# Shaping a nanobody against a Sel1 repeat protein

A phenylalanine projects from a helix of the target, a Sel1 repeat family protein from Pseudoxanthomonas winnipegensis, offering an aromatic surface among acidic side chains. The structures and binding effects described here are a prediction model's guesses, presumably sensible but never measured.

Target sequence: MYDALGRELLADRPRPMCTNTMTTKLKKSVGPYERAEREMSQAKPSLEKAYSYLIEAQSNFDPRADYALATWYLHGRFVRRNVRKSIRLLKSACDGKVPEACFDIAVLYETGVGVKKNPRRAAIYYLKAALLGEKSAANEVARCLYYGIGFSKDVVQARVWRASMSK

Starting nanobody: QVQLQESGGGLVQPGGSLRLSCAASGTIFRINPMGWYRQAPGKERELVASITRRGNTNYAESVEGRFTISRDNVKNTLYLQMNSLKPEDTAMYYCRDRGELSWGQGTQVTVSS

Predicted complex (target, then binder):
């Protein structure tokens, strides 16, 4: 039973495009993530309502909801602080191609906040963030290449990464 | 209940300068990357400048060399120094920490033509 469902979900189906840019402003309706944003923009926002909208968006596989919830758990916004849960949510959002989530994971591994410090893993997540378009990560990748953190030391590639920040 | 309060906008002549400020009420200001965004009428919001905990900055190509983002971690305040302003810089400007859902009211910058 699980094999058929798991195989069908993994083997023959294209990955969902969570950043489907045909949402390139062809907006017909406001989804639960956008409702959470709207609630939080009010003068007296209800964190409870926004949380409920984020949970709904998460059930619809919106990786932006995972990222938002991760920041709430990281800092204890509305919910009790839980850095382990924050990291799980950041990983899910990063797998959903949210560049900021990949960058934030890298910072947590580099600083050791809530996880054992792991500069090698941080470097890998900095690279993933940079490849997804997080411009701040390119400078971190260059630094990691320059000093051989998580990669073999490569000053030439470090220079290439710094130039890609371009300006 | 993190609240972001933008200020410092106004009407200015082309070539002029403004300094935007963003006061944050949260205590976690220093860990999160921070950014300034703008939205001109009829356009999408765009990232103007960002700054990381390590102090690394990034700028939109249209503002590179003219705008400077900075932060004061003691006052929990983000700044945007805007020099050599152009009519194309006219927009509502917003600050936020990354991952924050809400957009504050913003501060209007108008560069008269």
């Amino acid at each position: 039973m699980y094999d058929a469902l798991g195989r069908e979900l993994l083997a023959d189906r294209p990955r969902p495009m969570c950043t489907n840019t045909m949402t390139t402003k062809l907006k017909k309706s406001v989804g639960p993530y956008e409702r959470a944003e709207r609630e939080m923009s009010q003068a007296k926002p209800s964190l409870e309502k926004a949380y409920s909208y984020l949970i709904e968006a998460q059930s619809n596989f919106d990786p932006r909801a995972d990222y938002a919830l991760a920041t709430w758990y990281l800092h204890g916004r509305f919910v009790r602080r839980n850095v382990r849960k924050s990291i799980r949510l950041l990983k899910s959002a990063c797998d959903g191609k949210v560049p900021e989530a990949c960058f934030d994971i890298a910072v947590l591994y580099e600083t050791g906040v809530g996880v054992k410090k792991n500069p090698r893993r941080a470097a890998i997540y900095y690279l993933k963030a940079a490849l997804l378009g997080e411009k701040s990560a390119a400078n971190e990748v260059a630094r990691c290449l320059y000093y051989g953190i998580g990669f073999s030391k490569d000053v030439v590639q470090a220079r290439v990464w710094r130039a890609s920040m371009s300006k | 209940q993190v609240q972001l309060q933008e200020s410092g906008g106004g009407l200015v002549q082309p070539g002029g300068s403004l300094r935007l400020s963003c006061a944050a009420s949260g205590t976690i200001f220093r860990i999160n990357p921070m950014g300034w965004y703008r939205q001109a009428p009829g356009k999408e919001r765009e990232l103007v400048a960002s700054i990381t905990r390590r102090g690394n900055t990034n700028y939109a190509e249209s503002v590179e060399g003219r705008f400077t983002i900075s932060r004061d971690n003691v006052k929990n305040t983000l700044y945007l120094q805007m020099n050599s302003l152009k009519p194309e810089d006219t927009a509502m400007y917003y600050c936020r920490d990354r991952g924050e859902l809400s957009w504050g009211q913003g501060t209007q910058v108008t560069v008269s033509s």

Residues are numbered sequentially along each chain, without an antibody numbering scheme. Every change is in the binder, and each mutant is compared with the parent sequence, meaning the best design so far.

## The CDR3 leucine and the edge of CDR2

Q: Binder L101 in CDR3 rests against target M40, L54 and A68. What does L101->K do?

A: The mutant underperforms in silico, so leucine stays. No reliable pose emerges, probably because a charged amine is costly to bury among nonpolar side chains.

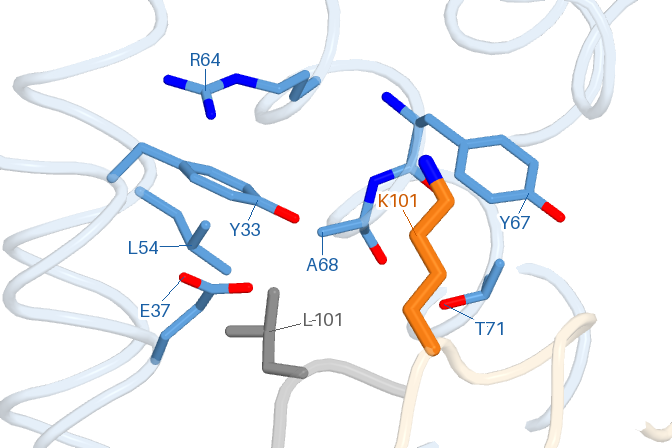
L101->K is overlaid on the earlier pose near target L54 and A68, with the old side chain gray, the new one orange and target residues blue. Throughout, dashed lines are the polar contacts of just the one model drawn; the discussion ignores those that don't recur across predictions.

Q: Binder N58 in CDR2 only grazes target K135 and S136. How does N58->V fare?

A: It performs about level with the parent sequence and is not kept. Valine leans on target K135, apparently adding little.

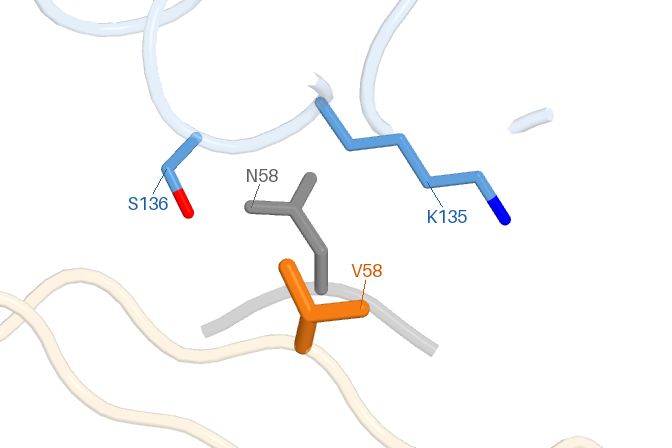
N58->V is shown beside target K135 and S136.

## CDR2 around target F103 and E110

Q: Binder R54 forms salt bridges with target E110 and E140 while lying against the like-charged R143. What follows from R54->Y?

A: It underperforms heavily in silico and is dropped. The binder cannot be placed with confidence, plausibly because a neutral ring cannot replace those ionic interactions.

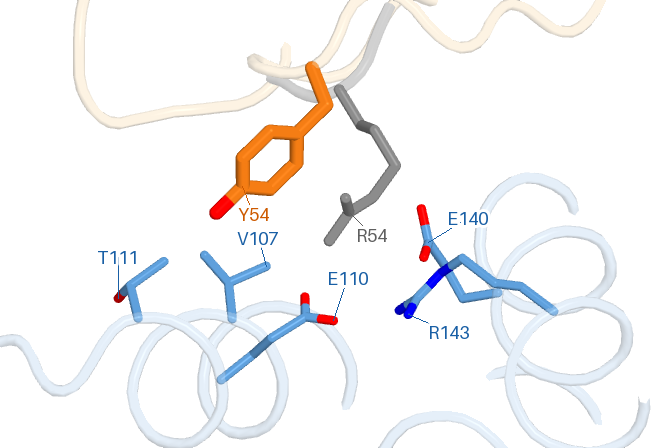
R54->Y is overlaid on the earlier pose near target E110, E140 and R143.

Q: Binder P33 in CDR1 touches target F103, and binder N56 hydrogen-bonds to target N139. What if they change along with the salt-bridging R54 and nonpolar L101, as P33->V/R54->Y/N56->G/L101->S?

A: This mutant underperforms by a wide margin in silico and is discarded. Its pose is uncertain. R54->Y could be enough to explain the loss, though the other changes may contribute.

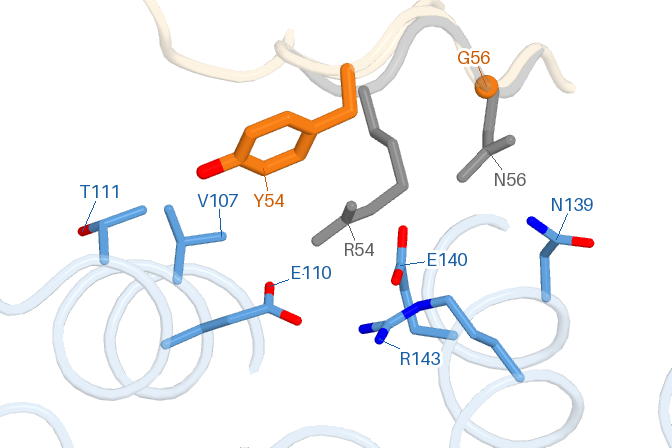
R54->Y/N56->G is overlaid on the earlier pose near target E110, N139 and E140.

Q: Binder T52 sits against target F103. What is the effect of T52->Q?

A: In silico it greatly underperforms, and threonine remains. There is no dependable pose to inspect, but the longer, more polar glutamine may fit poorly beside the ring.

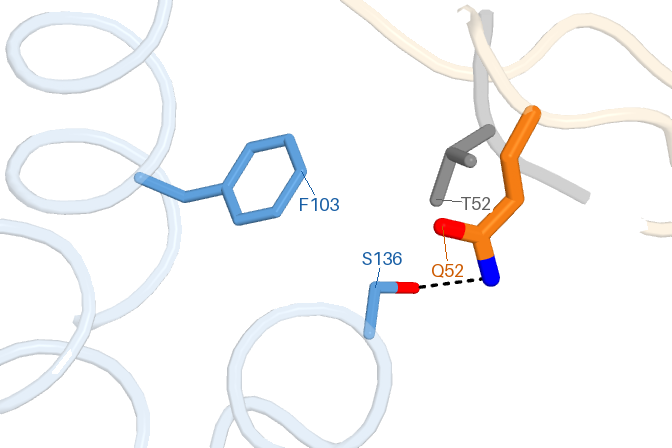
T52->Q is shown with target F103 and S136.

Q: Binder R53 makes a salt bridge with target E110. How does R53->H compare?

A: It far outperforms the parent sequence in silico and replaces it. H53 nestles against target F103 and V107 and hydrogen-bonds to E110 and Y126. Elsewhere, binder I31 gains contact with target T111, while binder N56 loses its packing against target N139. A compact ring with polar nitrogens seems suited to this partly greasy, partly polar spot.

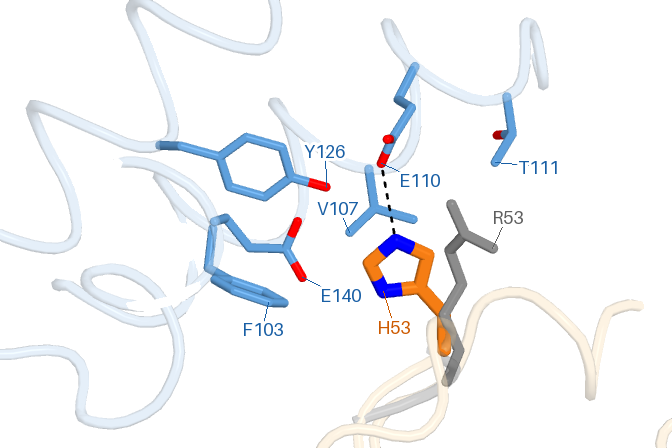
R53->H is shown among target F103, V107, E110 and Y126.

Q: With H53 in place, binder R54 still pairs with target E110 and E140. What about R54->K?

A: The mutant underperforms sharply in silico and is set aside. No trustworthy pose is found. Positive charge alone seems insufficient, perhaps because lysine lacks arginine's broad, hydrogen-bonding guanidinium group.

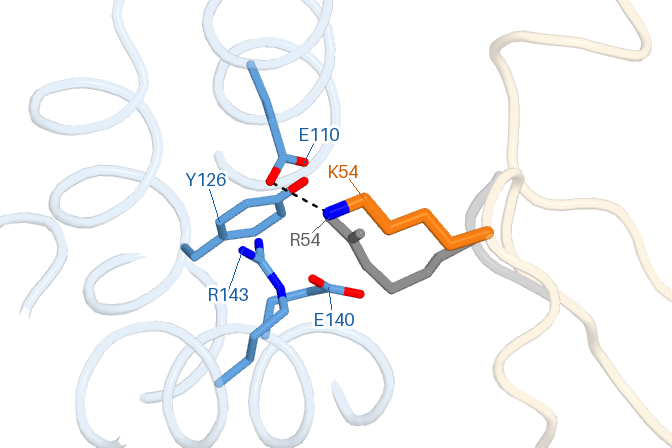
R54->K is shown with target E110, E140 and R143.

Q: Binder N58 now just brushes target S136. What does N58->K bring?

A: It underperforms in silico, leaving the parent sequence unchanged. The lysine scarcely reaches target K135. Repulsion between like charges is possible, but so faint a contact explains little.

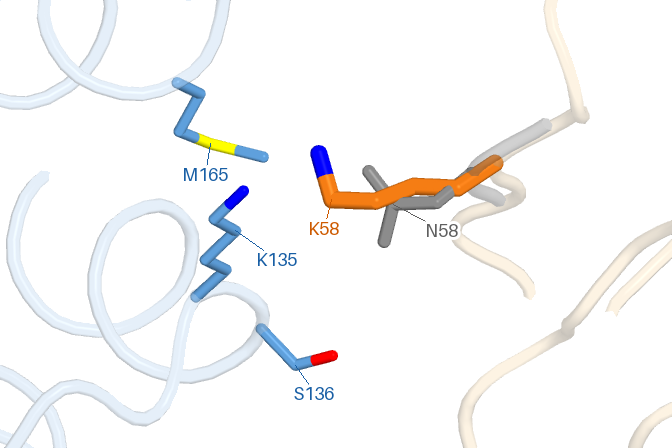
N58->K is shown near target K135, S136 and M165.

## CDR3 and CDR2 at the acidic patches

Q: Binder R98 in CDR3 lies against target Y67 and E100 and forms salt bridges with D104 and E134. How does R98->W fare?

A: It underperforms severely in silico and is not adopted. The binder takes a different pose, with tryptophan against target H75. This suggests that arginine helps position CDR3 on the acidic patch.

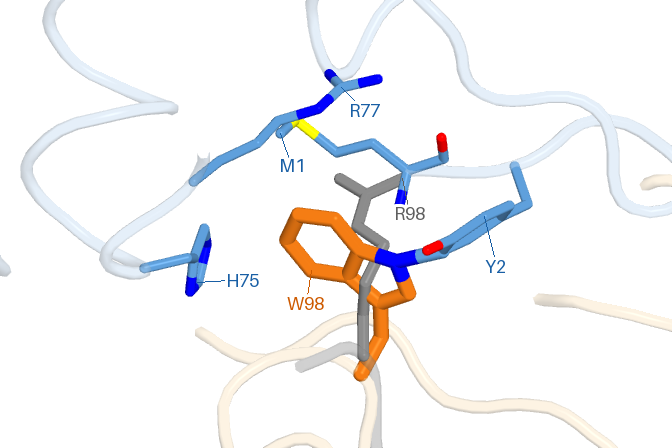
R98->W is shown near target H75 and R77, with the old binder overlaid on the new pose.

Q: Binder R54 reaches between target E110 and E140. What happens with R54->Q?

A: By a large margin, the mutant underperforms in silico, so arginine stays. The pose shifts, and glutamine touches target R143 without the salt bridges. Together with tyrosine and lysine, this points to a need for both arginine's charge and its shape.

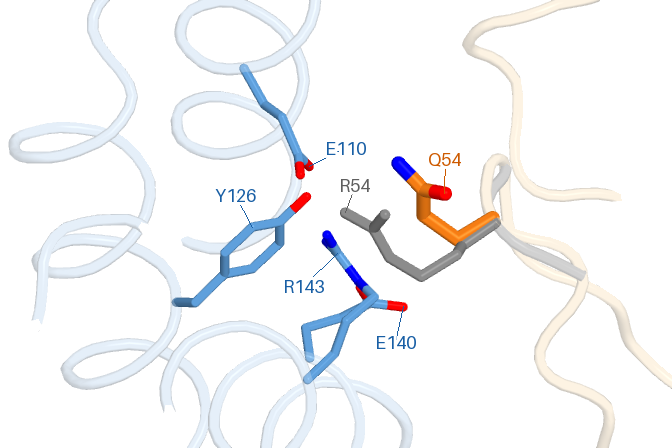
R54->Q is shown with target E110, E140 and R143.

Q: Binder H53 contacts target F103 and V107 and hydrogen-bonds to E110 and Y126. What does H53->I do?

A: It greatly underperforms in silico, and histidine is retained. The pose is unresolved. Isoleucine offers a greasy surface but no side-chain hydrogen bonds, so histidine's flat shape and polarity probably both matter.

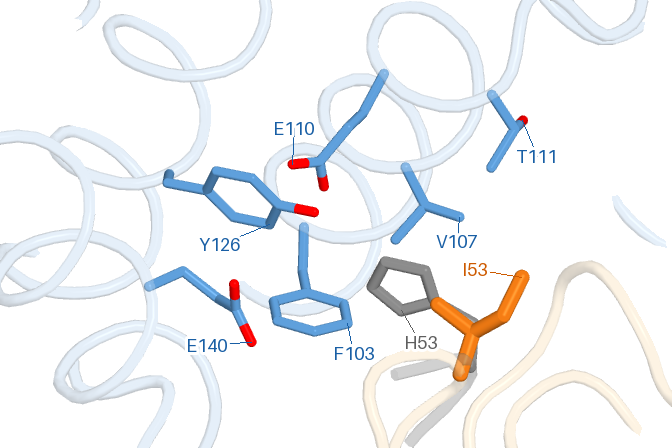
H53->I is shown among target F103, V107, E110 and Y126.

Q: Binder P33 touches target F103, and binder N56 hydrogen-bonds to target N139 and E140. In CDR3, R98 pairs with target D104 and E134, while G99 skims target Y67 and T71. What comes of P33->L/N56->Y/R98->K/G99->I?

A: The combination underperforms in silico and is dropped. On the target, the leucine meets F103, the tyrosine N139 and E140, the lysine E100 and the isoleucine T71. Packing may fail to repay the lost hydrogen bonds and salt bridges, though no single change can be blamed.

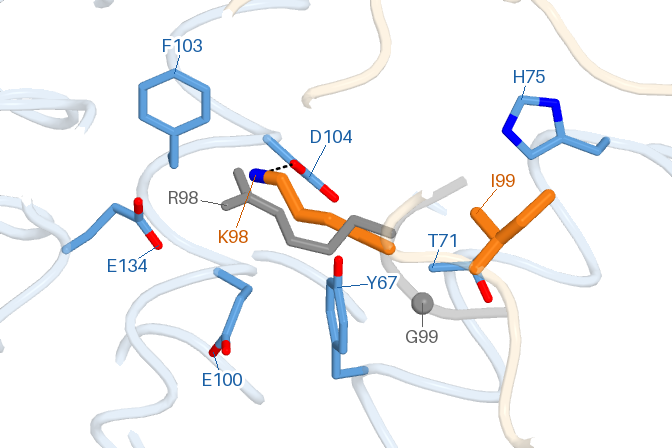
R98->K/G99->I is shown near target T71, E100, D104 and E134.

## CDR1 and its neighbouring loops

Q: Binder I28 contacts target R81, binder R30 grazes target T111 and V113, and binder T52 and S102 rest on target F103 and M40, respectively. How does I28->L/R30->F/T52->S/S102->D compare?

A: In silico it underperforms heavily, and the parent sequence stands. Without a credible pose, the cause is unclear. Trimming the side chain at target F103 or placing a charge beside M40 could each cost something.

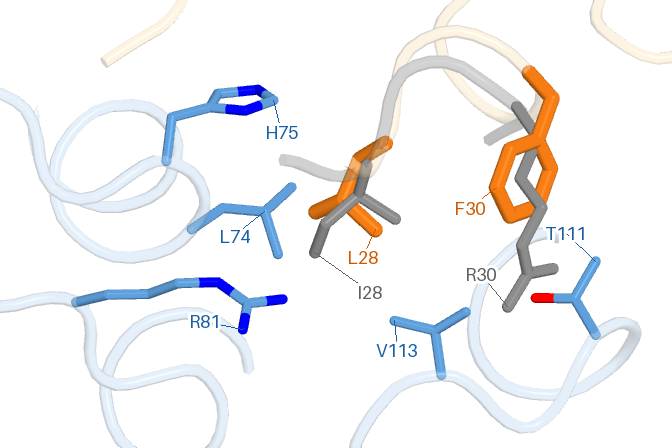
I28->L/R30->F is shown near target H75, R81, T111 and V113.

Q: Binder N32 and N58 lightly touch target H75 and S136, respectively. Binder P33 rests on target F103, and binder E100 forms a salt bridge with target R77. What follows from N32->L/P33->R/N58->K/E100->S?

A: This mutant outperforms in silico and becomes the parent sequence. Binder L32 settles against target H75, and binder S100 hydrogen-bonds to target R77. Binder R33 hydrogen-bonds to target Y67, contacts E100 and F103, and pairs with D104 and E134.

Meanwhile, binder R98 loses its contacts with target E100 and D104, and binder K58 sits near the like-charged target K135. The gains presumably outweigh these costs, but the credit belongs to the set as a whole.

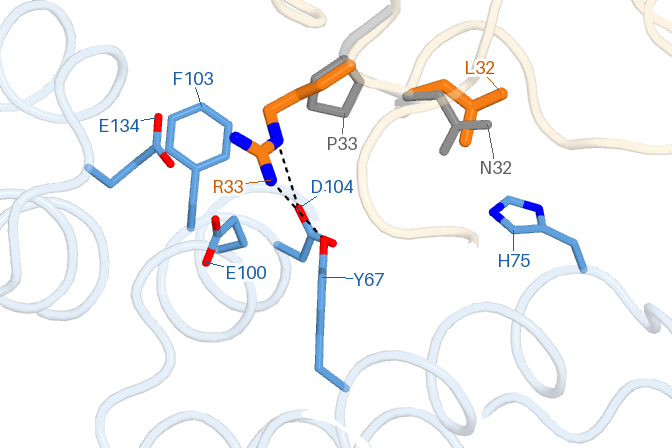
N32->L/P33->R is shown with target Y67, H75, F103, D104 and E134.

Q: Binder G26 skims target H75, binder R54 pairs with target E110 and E140, and binder S100 and S102 hydrogen-bond to target R77. What is the effect of G26->S/R54->K/S100->I/S102->G?

A: It underperforms sharply in silico and is not kept. Binder S26 and G102 make only glancing contact, and binder I100 lies against target H75. The serine hydrogen bonds to target R77 vanish, although the backbone of binder L101 gains one. K54 retains the salt bridges here, yet its earlier result as a lone change makes it a suspect too.

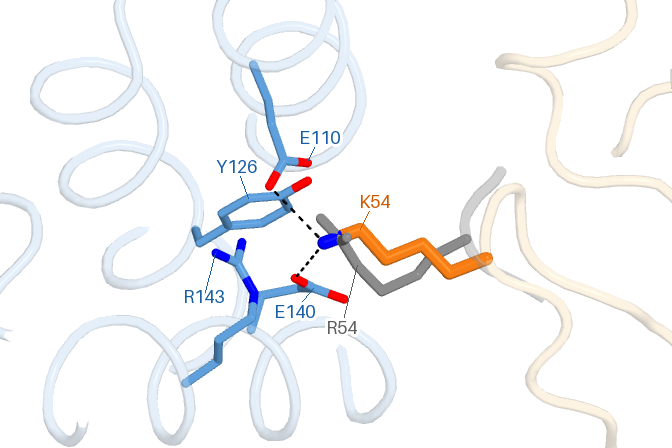
R54->K is shown with target E110, Y126, E140 and R143.

Q: Binder R33 touches target Y67, E100 and F103 and forms salt bridges with D104 and E134. What does R33->T do?

A: It outperforms the parent sequence in silico and is carried forward. Threonine hardly contacts target F103, but binder R98 regains target E100 and D104. Binder N56 again packs against target N139, binder K58 no longer crowds target K135, and binder T27 loses a hydrogen bond to target H75. The arginines at 33 and 98 may have been competing for the same acidic patch.

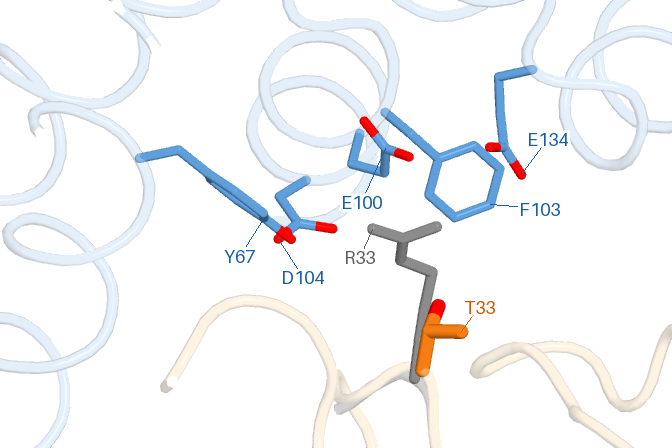
R33->T is shown near target Y67, E100, F103, D104 and E134.

## The whole interface

The best design carries N32->L/P33->T/R53->H/N58->K/E100->S. It far outperforms the starting nanobody in silico, and its interface is predicted with confidence.

Final sequence: QVQLQESGGGLVQPGGSLRLSCAASGTIFRILTMGWYRQAPGKERELVASITHRGNTKYAESVEGRFTISRDNVKNTLYLQMNSLKPEDTAMYYCRDRGSLSWGQGTQVTVSS

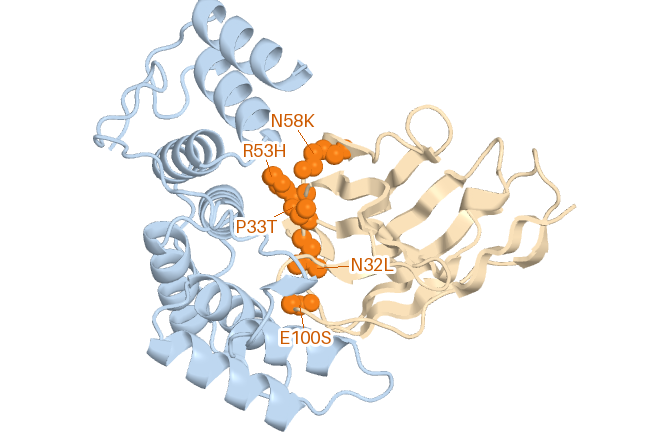
The final complex is shown with the target pale blue, the binder pale orange and side chains that differ from the start as orange spheres.

In CDR2, the predictions favor a compact threonine at 52 against target F103, and a histidine at 53 that combines packing with hydrogen bonds to target E110 and Y126. They favor arginine at binder 54 for target E110 and E140, and again at binder 98 for target D104 and E134. Binder 101 suits a nonpolar side chain such as leucine, facing target M40, L54 and A68.

Supporting contacts, none tested by a lone change, come from binder I31 on target V107, T111 and V113, binder N56 on target N139 and E140, and binder S102 on target R77.

The predictions argue against replacing either arginine, even with lysine at 54, and against lysine at 101, glutamine at 52 or isoleucine at 53. They also prefer threonine to arginine at binder 33, suggesting that an added salt bridge is worth little when it displaces a neighbour's.